# Binding a YafO family toxin from Escherichia coli

A tryptophan in a loop was the most distinctive residue of the binding site on this target, a YafO family toxin from a type II toxin-antitoxin system of Escherichia coli. Around its large indole ring lay a short acidic helix and a second, proline-containing loop. The starting design was a 76-residue minibinder that met this surface with two helices. All structures and binding outcomes described here were computational predictions, and none came from an assay.

Target sequence: MNHFVSIGSPGKDPFLDEHGLFYARQLAALLNGDTEAGYLGRVALFERNSDATSEGIKHVHIRIAGKEEPWSSKVRRFERKSDNFLIYVTHWLYENYHQVLAIVSPDAHRRIDSILPDMIDYVARNFSPLTEEQLKALGDVGG

Starting binder sequence: SEEEKRKLIRKLRKQLKRAHYRAVKLGDAEEEIEMIRRAAKILNKGPLTEGDFEALQAAIDELNRRLSEIAARQAQ

Computed backbone of the complex, before any changes:
């Protein structure tokens, strides 16, 4: 099954503006199993936040391009931990459609609870209601 | 009345999302996932009649009942 990744615009996010395309392409590669995504690490849900979980909002630990080296291919994905998050959503019904929402760096663990409400609201209004046709129209960075 | 319909649509979608998450987490709920897909298609088709809202609420109620039954069987 092919996975498609687009980039959302939930608010002001200079990291997303500058680096969003790079990380979205890394995410598309990871989800499609095509290549090593060395800047992406552990993927996790927000299990303690039921609204984020029900919307399909997830995070990936990341290394910061230009400032940090990518993880070695010898480090297992699950063991690649950082305090920088790429926030993305998987559509609740059409689960091969995903959208990058934010890059939280530095101090992602400390900051995430204050950031999630805006992401949840954005997804509920702009992503979750989309039909499959509308999801296809968002485009795909992985192409 | 249009505002009331929009609020109800958002409420029904939230209920379907919760049901879908629950169905996936429980497993063995393929019929319920298909019911959710059909309900979502109706919910997102455009202008909804009062009959559509009644049918969607009934479908959600039945989904919740079915998922609770599955959960109860797994706890045995």
């Amino acid at each position: 099954m092919n996975h498609f990744v687009s980039i959302g615009s939930p608010g002001k996010d200079p990291f997303l503006d500058e680096h969003g395309l790079f990380y979205a392409r890394q995410l598309a590669a990871l989800l499609n199993g095509d290549t090593e995504a060395g800047y992406l690490g552990r993927v996790a849900l927000f299990e303690r936040n039921s609204d984020a979980t029900s919307e399909g909002i997830k995070h990936v630990h990341i290394r910061i391009a230009g400032k940090e080296e990518p993880w070695s291919s010898k480090v297992r994905r699950f063991e690649r931990k950082s305090d920088n998050f790429l926030i993305y959503v998987t559509h609740w019904l059409y689960e091969n459609y995903h959208q990058v929402l934010a890059i939280v760096s530095p101090d992602a663990h400390r900051r995430i609870d204050s950031i999630l409400p805006d992401m949840i609201d954005y997804v509920a209004r702009n992503f979750s209601p989309l039909t499959e046709e509308q999801l296809k129209a968002l485009g795909d960075v992985g192409g | 009345s249009e505002e009331e319909k929009r609020k109800l649509i958002r409420k029904l979608r939230k209920q379907l999302k919760r049901a879908h998450y629950r169905a996936v987490k429980l497993g063995d709920a393929e019929e319920e996932i298909e019911m959710i897909r059909r309900a979502a298609k109706i919910l997102n088709k455009g202008p909804l009649t009062e009959g559509d809202f009644e049918a969607l609420q009934a479908a959600i109620d039945e989904l919740n009942r079915r998922l609770s039954e599955i959960a109860a069987r797994q706890a045995q």

In the starting model, the target's Trp92 was surrounded by Leu16, Lys17 and His20 from binder helix 1 and by Ile36 and Ala40 from helix 2. Each variant was built on the current lead, meaning the best design up to that point, and compared with it.

## Helix 1 opposite Glu95, Thr53 and Pro129

The first variant changed the binder's Val24 to His, and predicted binding was essentially unchanged. Valine in this helix 1 position only grazed the target's Glu95, and histidine did the same. The position seemed too peripheral for a larger, more polar side chain to matter, and the starting design remained the lead.

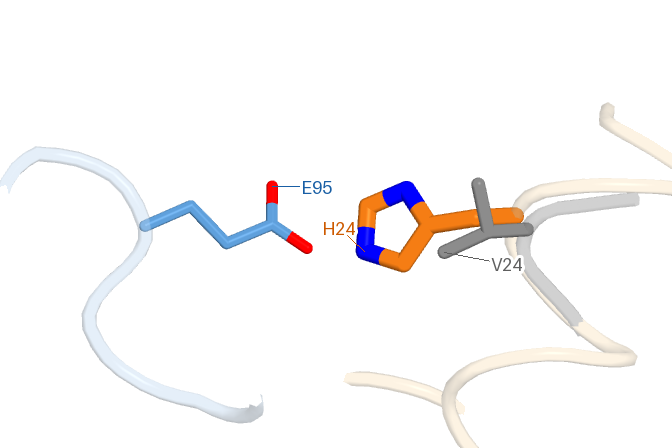
Binder Val24 to His near target Glu95, with the old side chain in gray, the new one in orange and target residues in blue. In every panel, a dashed line is a polar contact in that particular model; the discussion ignores those that don't recur across predictions.

Changing Tyr21 to Ala reduced predicted binding. The tyrosine had rested against Thr53 in the target's acidic helix, whereas the alanine variant could not be placed on the target with confidence. A methyl group may have been too small to cover this patch. Tyr21 stayed.

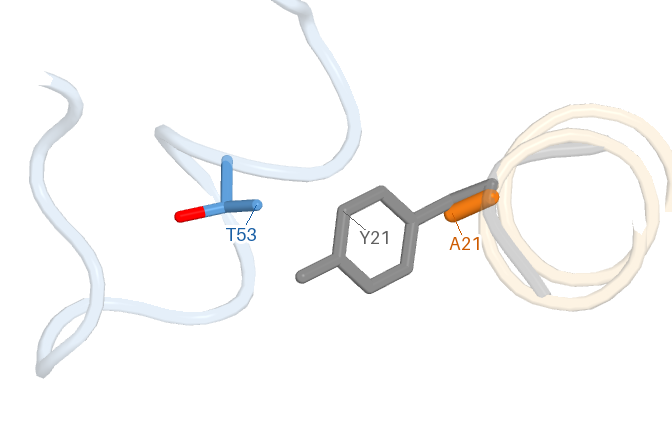
Binder Tyr21 to Ala beside target Thr53, with the variant laid onto the earlier design's pose.

Arg13 to Val was also predicted to impair binding. Arginine reached from helix 1 to the target's Pro129, and its long side chain offered a good surface for the proline ring. Short, branched valine probably lacked that reach, although the variant's pose was too uncertain to show it. The substitution was dropped.

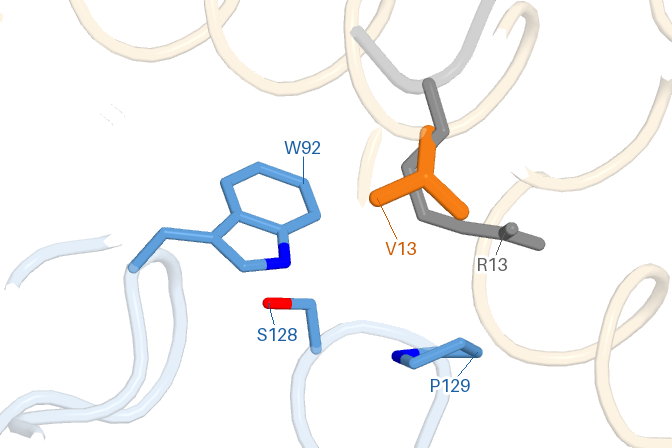
Binder Arg13 to Val with target Trp92, Ser128 and Pro129.

The next variant combined Arg13 to Trp with Arg37 to Tyr, and predicted affinity decreased. In the lead, Arg13 lay against the target's Pro129, and Arg37, on helix 2, against its Leu93. Rigid aromatic rings may have fitted these places less easily than flexible arginines. No reliable pose emerged, however, and the loss could not be assigned to either substitution. Neither was kept.

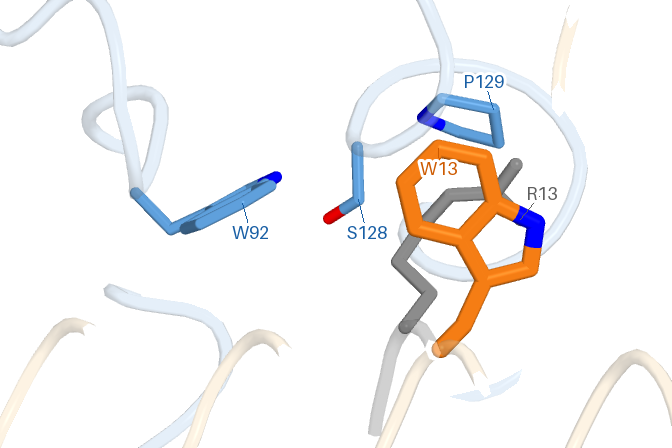
Binder Arg13 to Trp with target Trp92, Ser128 and Pro129.

## The loop from Trp92 to Glu95

With His20 changed to Lys, predicted binding was improved. The histidine, on helix 1, had formed a hydrogen bond to the backbone of the target's Trp92 and leaned on both Trp92 and Leu93. Lysine gave up Leu93 but preserved the hydrogen bond and the packing against Trp92, and it added a salt bridge to Glu95. The gain plausibly came from a longer, positively charged side chain that could serve both the backbone and the nearby carboxylate. This variant became the current lead.

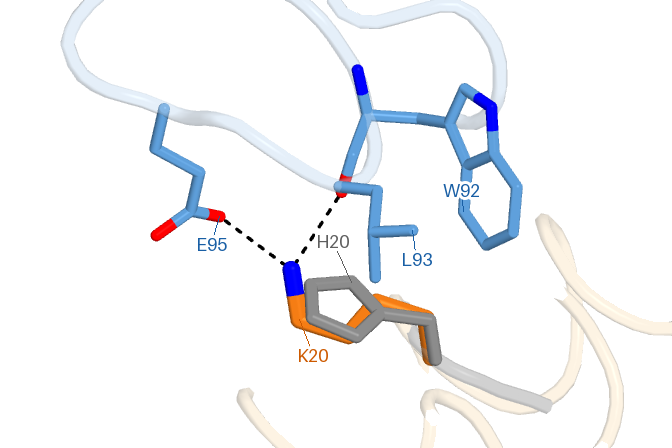
Binder His20 to Lys with target Trp92, Leu93 and Glu95.

Lys20 to Leu together with Ile36 to Val was expected to hurt binding, and the complex could no longer be modelled confidently. Leucine had no side-chain donor or charge with which to replace the lysine's bonds to the target's Trp92 backbone and Glu95. On helix 2, valine offered one carbon fewer than the isoleucine that had touched Trp92. Either could have contributed, and the lead kept Lys20 and Ile36.

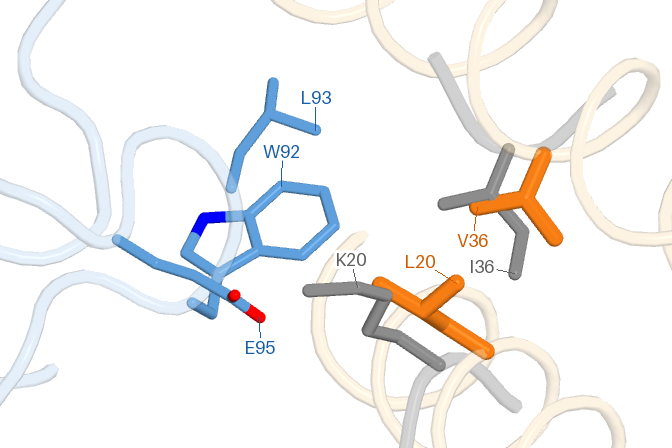
Binder Lys20 to Leu and Ile36 to Val with target Trp92, Leu93 and Glu95.

Replacing Arg13 with Met lowered predicted affinity. In the current lead, the arginine spanned the target's Trp92, Ser128 and Pro129, while methionine held on to Trp92 alone. A flexible nonpolar chain was apparently not enough to link the two target loops without arginine's extra length and flat guanidinium group. Arg13 was retained.

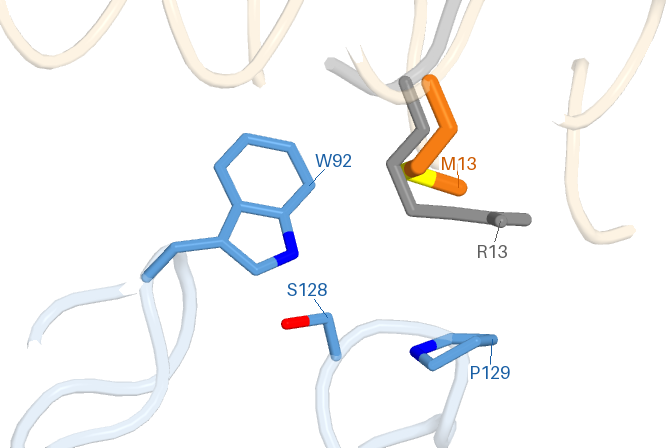
Binder Arg13 to Met with target Trp92, Ser128 and Pro129.

## The helix from Asp51 to Glu55

A variant carrying both Arg18 to Lys and Tyr21 to Val was predicted to be advantageous. At position 18, lysine maintained the salt bridge that arginine had made with the target's Asp51. At position 21, the contact moved from the target's Thr53 to Ser54. Given the earlier alanine result, this spot may have needed some nonpolar bulk without needing an aromatic ring. Neither substitution was tested alone, so the credit belonged to the pair, and both entered the new lead.

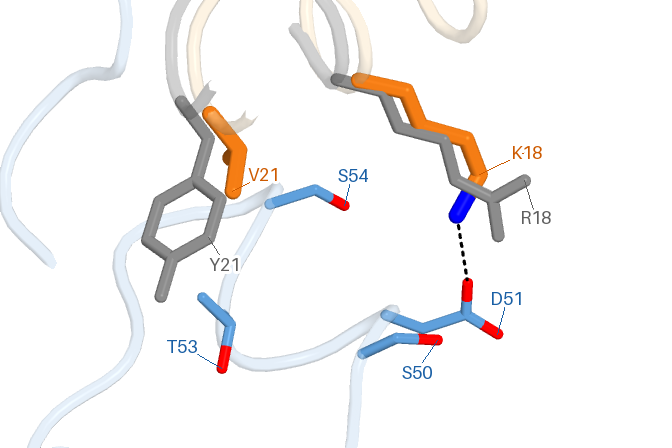
Binder Arg18 to Lys and Tyr21 to Val with target Ser50, Asp51, Thr53 and Ser54.

Lys17 to Met reduced predicted binding and was not adopted. The lysine lay along the target's Glu55 and Trp92, forming a salt bridge with Glu55 and a hydrogen bond with Ser128. Methionine reproduced the packing but neither polar interaction, which suggested that the polar tip of this side chain mattered as well as its shape.

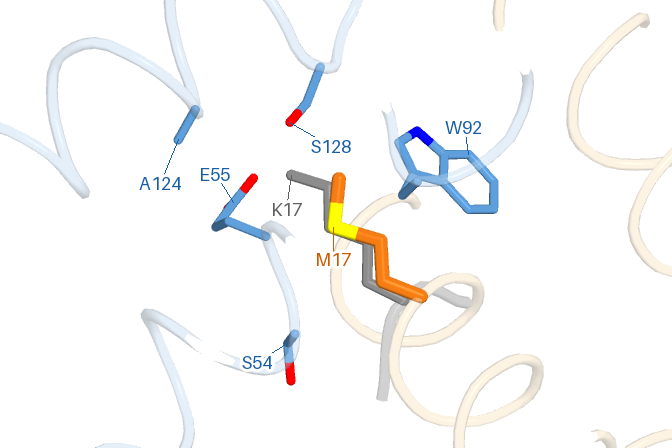
Binder Lys17 to Met with target Ser54, Glu55, Trp92, Ala124 and Ser128.

## The surfaces around Trp92, Pro129 and Asp51

Arg13 to Tyr was predicted to be severely damaging. Tyrosine still touched the target's Trp92 and Pro129 and even formed a hydrogen bond to the Pro129 backbone, but it lost Ser128. Further along helix 1, Lys17 lost its packing against Glu55 and its hydrogen bond to Ser128, and Val21 came away from Ser54. The ring seemed to have been accommodated at the expense of the helix's seating, a cost that the new hydrogen bond did not repay. The lead stayed as it was.

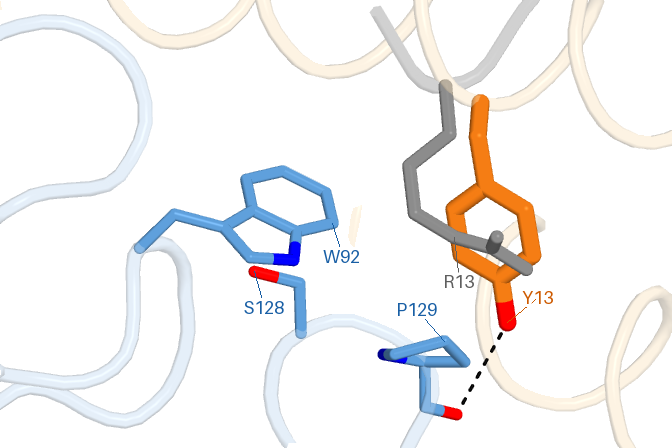
Binder Arg13 to Tyr with target Trp92, Ser128 and Pro129.

When Arg13 to Glu was paired with Ala40 to Asn, predicted affinity decreased sharply, and no dependable pose was found. Glutamate shortened the side chain that had linked the target's Trp92 to Ser128 and Pro129, and it brought negative charge to a site that already had acidic residues. Asparagine put a larger, polar group where alanine on helix 2 had met Trp92. Both were plausible liabilities, but their effects could not be separated, and both were discarded.

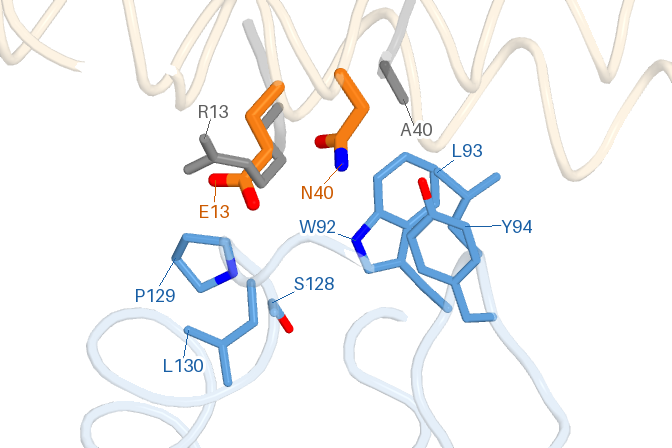
Binder Ala40 to Asn and Arg13 to Glu with target Trp92, Leu93, Tyr94, Ser128, Pro129 and Leu130.

Lys14 to Ala greatly reduced predicted binding, so the lysine stayed. It had only brushed the target's Asp51, and alanine made no consistent contact. So faint an interaction did not explain so large a loss. The binder's Lys17 also lost its packing against Glu55 and its hydrogen bond to Ser128, hinting that the positive charge at position 14 helped to hold helix 1 against the acidic patch.

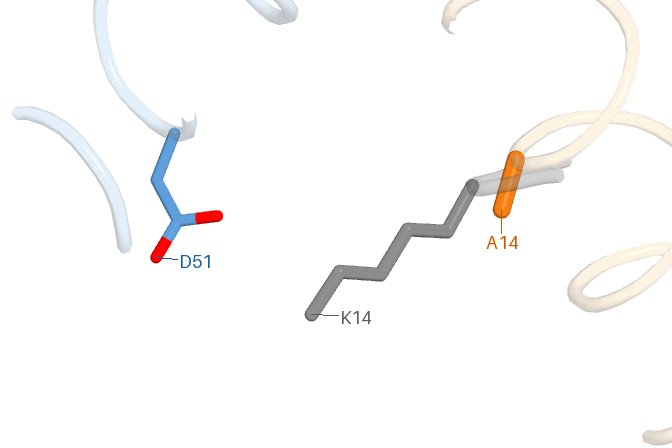
Binder Lys14 to Ala near target Asp51.

Arg13 to Val, tried again on the current lead, was predicted to impair binding severely. As before, the variant's position on the target was uncertain. The arginine now covered the target's Trp92 and Ser128 as well as Pro129, so there may have been more to lose than in the starting design. Valine was again set aside.

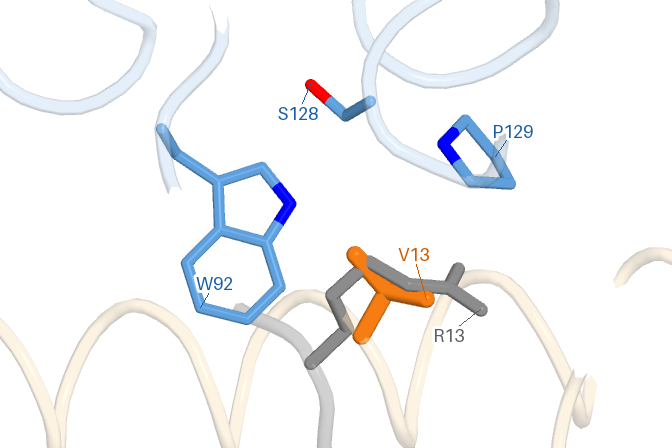
Binder Arg13 to Val with target Trp92, Ser128 and Pro129.

Changing Ala40 to Gly produced a large increase in predicted affinity. Alanine had sat against the target's Trp92, whereas glycine made only glancing contact with Trp92 and Leu93. The new interactions appeared further along helix 2. The binder's Lys41 settled against Tyr94, and its Asn44 formed hydrogen bonds to the backbone of Ser128 and Leu130, although Arg37 lost touch with Leu93. Glycine usually costs a helix some stability, but here removing the methyl group probably let helix 2 settle into a better position against the target loops. This variant became the current lead.

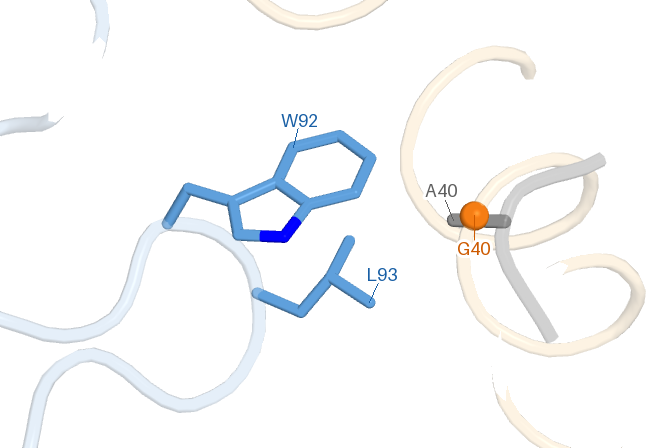
Binder Ala40 to Gly with target Trp92 and Leu93.

## Helix 1 along Ser54 and Glu55

Lys17 to Gln was predicted to be tolerated, with binding about unchanged. Glutamine kept the lysine's contacts with the target's Ser54 and Trp92. It replaced the packing and salt bridge at Glu55 with a hydrogen bond, and lost the bond to Ser128. Taken with the methionine result on an earlier lead, this suggested that a long side chain able to donate a hydrogen bond to Glu55 was sufficient, even without a charge. With no gain, the lead kept Lys17.

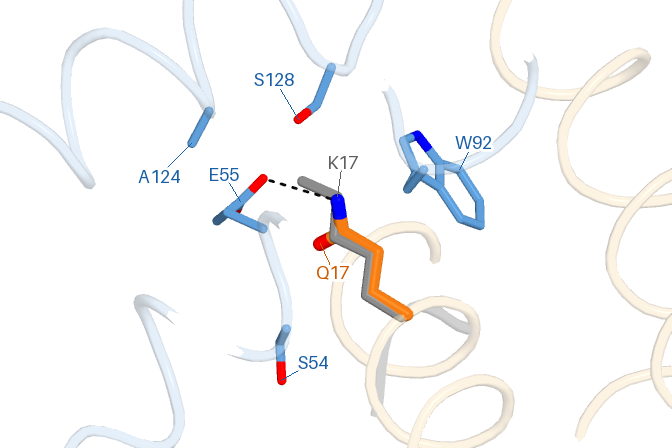
Binder Lys17 to Gln with target Ser54, Glu55, Trp92, Ala124 and Ser128.

Arg10 to Leu combined with Lys17 to Ser was expected to hurt binding badly. Arg10, on helix 1, had lain against the target's Arg125 despite their like charges. Leucine removed that repulsion along with the packing, and only skimmed Glu55 and Ala124. Serine made faint contact with Ser54 and Trp92 and no bonds to Glu55 or Ser128, while the binder's Val21 lost Ser54. Serine was probably too short, but the variant did not isolate its effect. Neither substitution was carried forward.

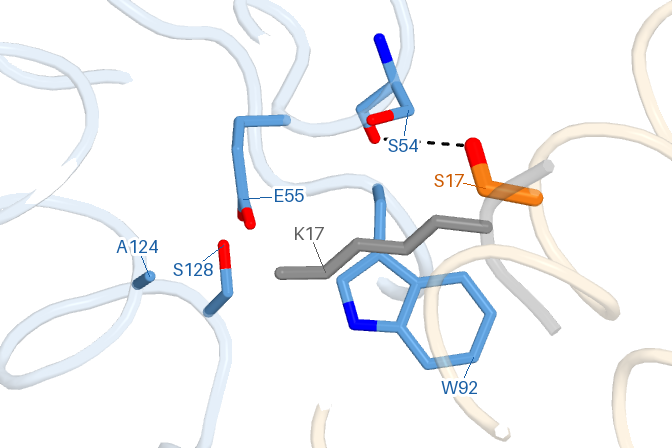
Binder Lys17 to Ser with target Ser54, Glu55, Trp92, Ala124 and Ser128.

With Val21 to Gln and Lys45 to Leu, predicted binding was much reduced. Glutamine kept valine's contacts with the target's Thr53 and Ser54 and added a hydrogen bond to Ser50. The binder's Lys18 also gained a hydrogen bond to Ser50 and contact with Ser54, but Lys14 lost the salt bridge it made with Asp51 in this lead. On helix 2, position 45 stayed at the fringe of Thr131 with either side chain. The broken salt bridge may have outweighed the new hydrogen bonds, though the contacts did not settle which substitution was responsible. Both were dropped.

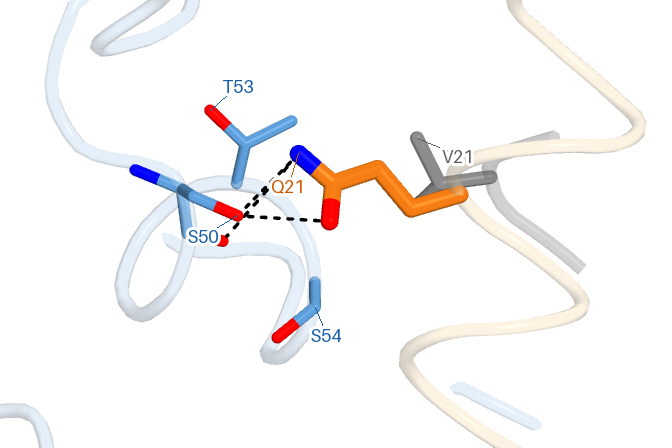
Binder Val21 to Gln with target Ser50, Thr53 and Ser54.

## The complete interface

The best design overall was the lead established by Ala40 to Gly, which also carried His20 to Lys, Arg18 to Lys and Tyr21 to Val. Its predicted binding was greatly improved over the start, and its interface was modelled with confidence.

Final binder sequence: SEEEKRKLIRKLRKQLKKAKVRAVKLGDAEEEIEMIRRAGKILNKGPLTEGDFEALQAAIDELNRRLSEIAARQAQ

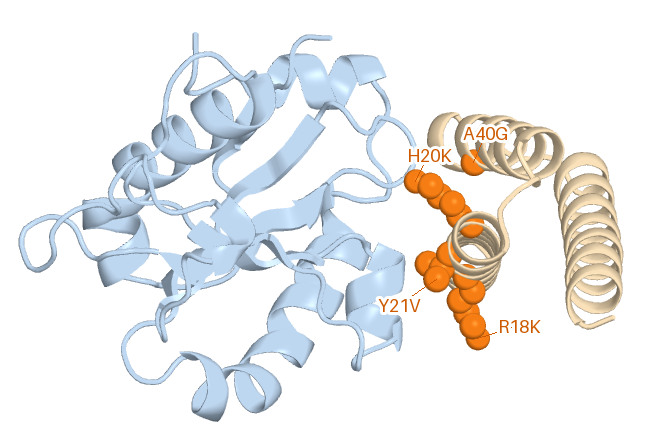
The whole final complex, with the target in pale blue, the binder in pale orange and the side chains that differ from the start as orange spheres.

The predictions favored a binder that surrounded the target's Trp92 with aliphatic surface, supplied by Arg13, Leu16 and Lys17, and met the neighboring acidic residues with long, polar side chains. Position 13 called for arginine, which linked Trp92 to Ser128 and Pro129. Every variant that replaced it fared worse. Lysine suited position 14, facing Asp51, and position 20, where it reached both the Trp92 backbone and Glu95. Position 17 accepted lysine or glutamine as a partner for Glu55. Valine at position 21 covered Thr53 and Ser54, though it was only introduced alongside Lys18.

On helix 2, the predictions favored glycine at position 40, which was accompanied by Lys41 resting against Tyr94 and Asn44 bonding to the target backbone from Ser128 to Leu130. They argued against shortened or aromatic side chains at position 13, the loss of a polar tip at 17, and alanine at 14 or 21. They also warned against adding hydrogen bonds at the cost of existing contacts between helix 1 and the target's Asp51 or Glu55.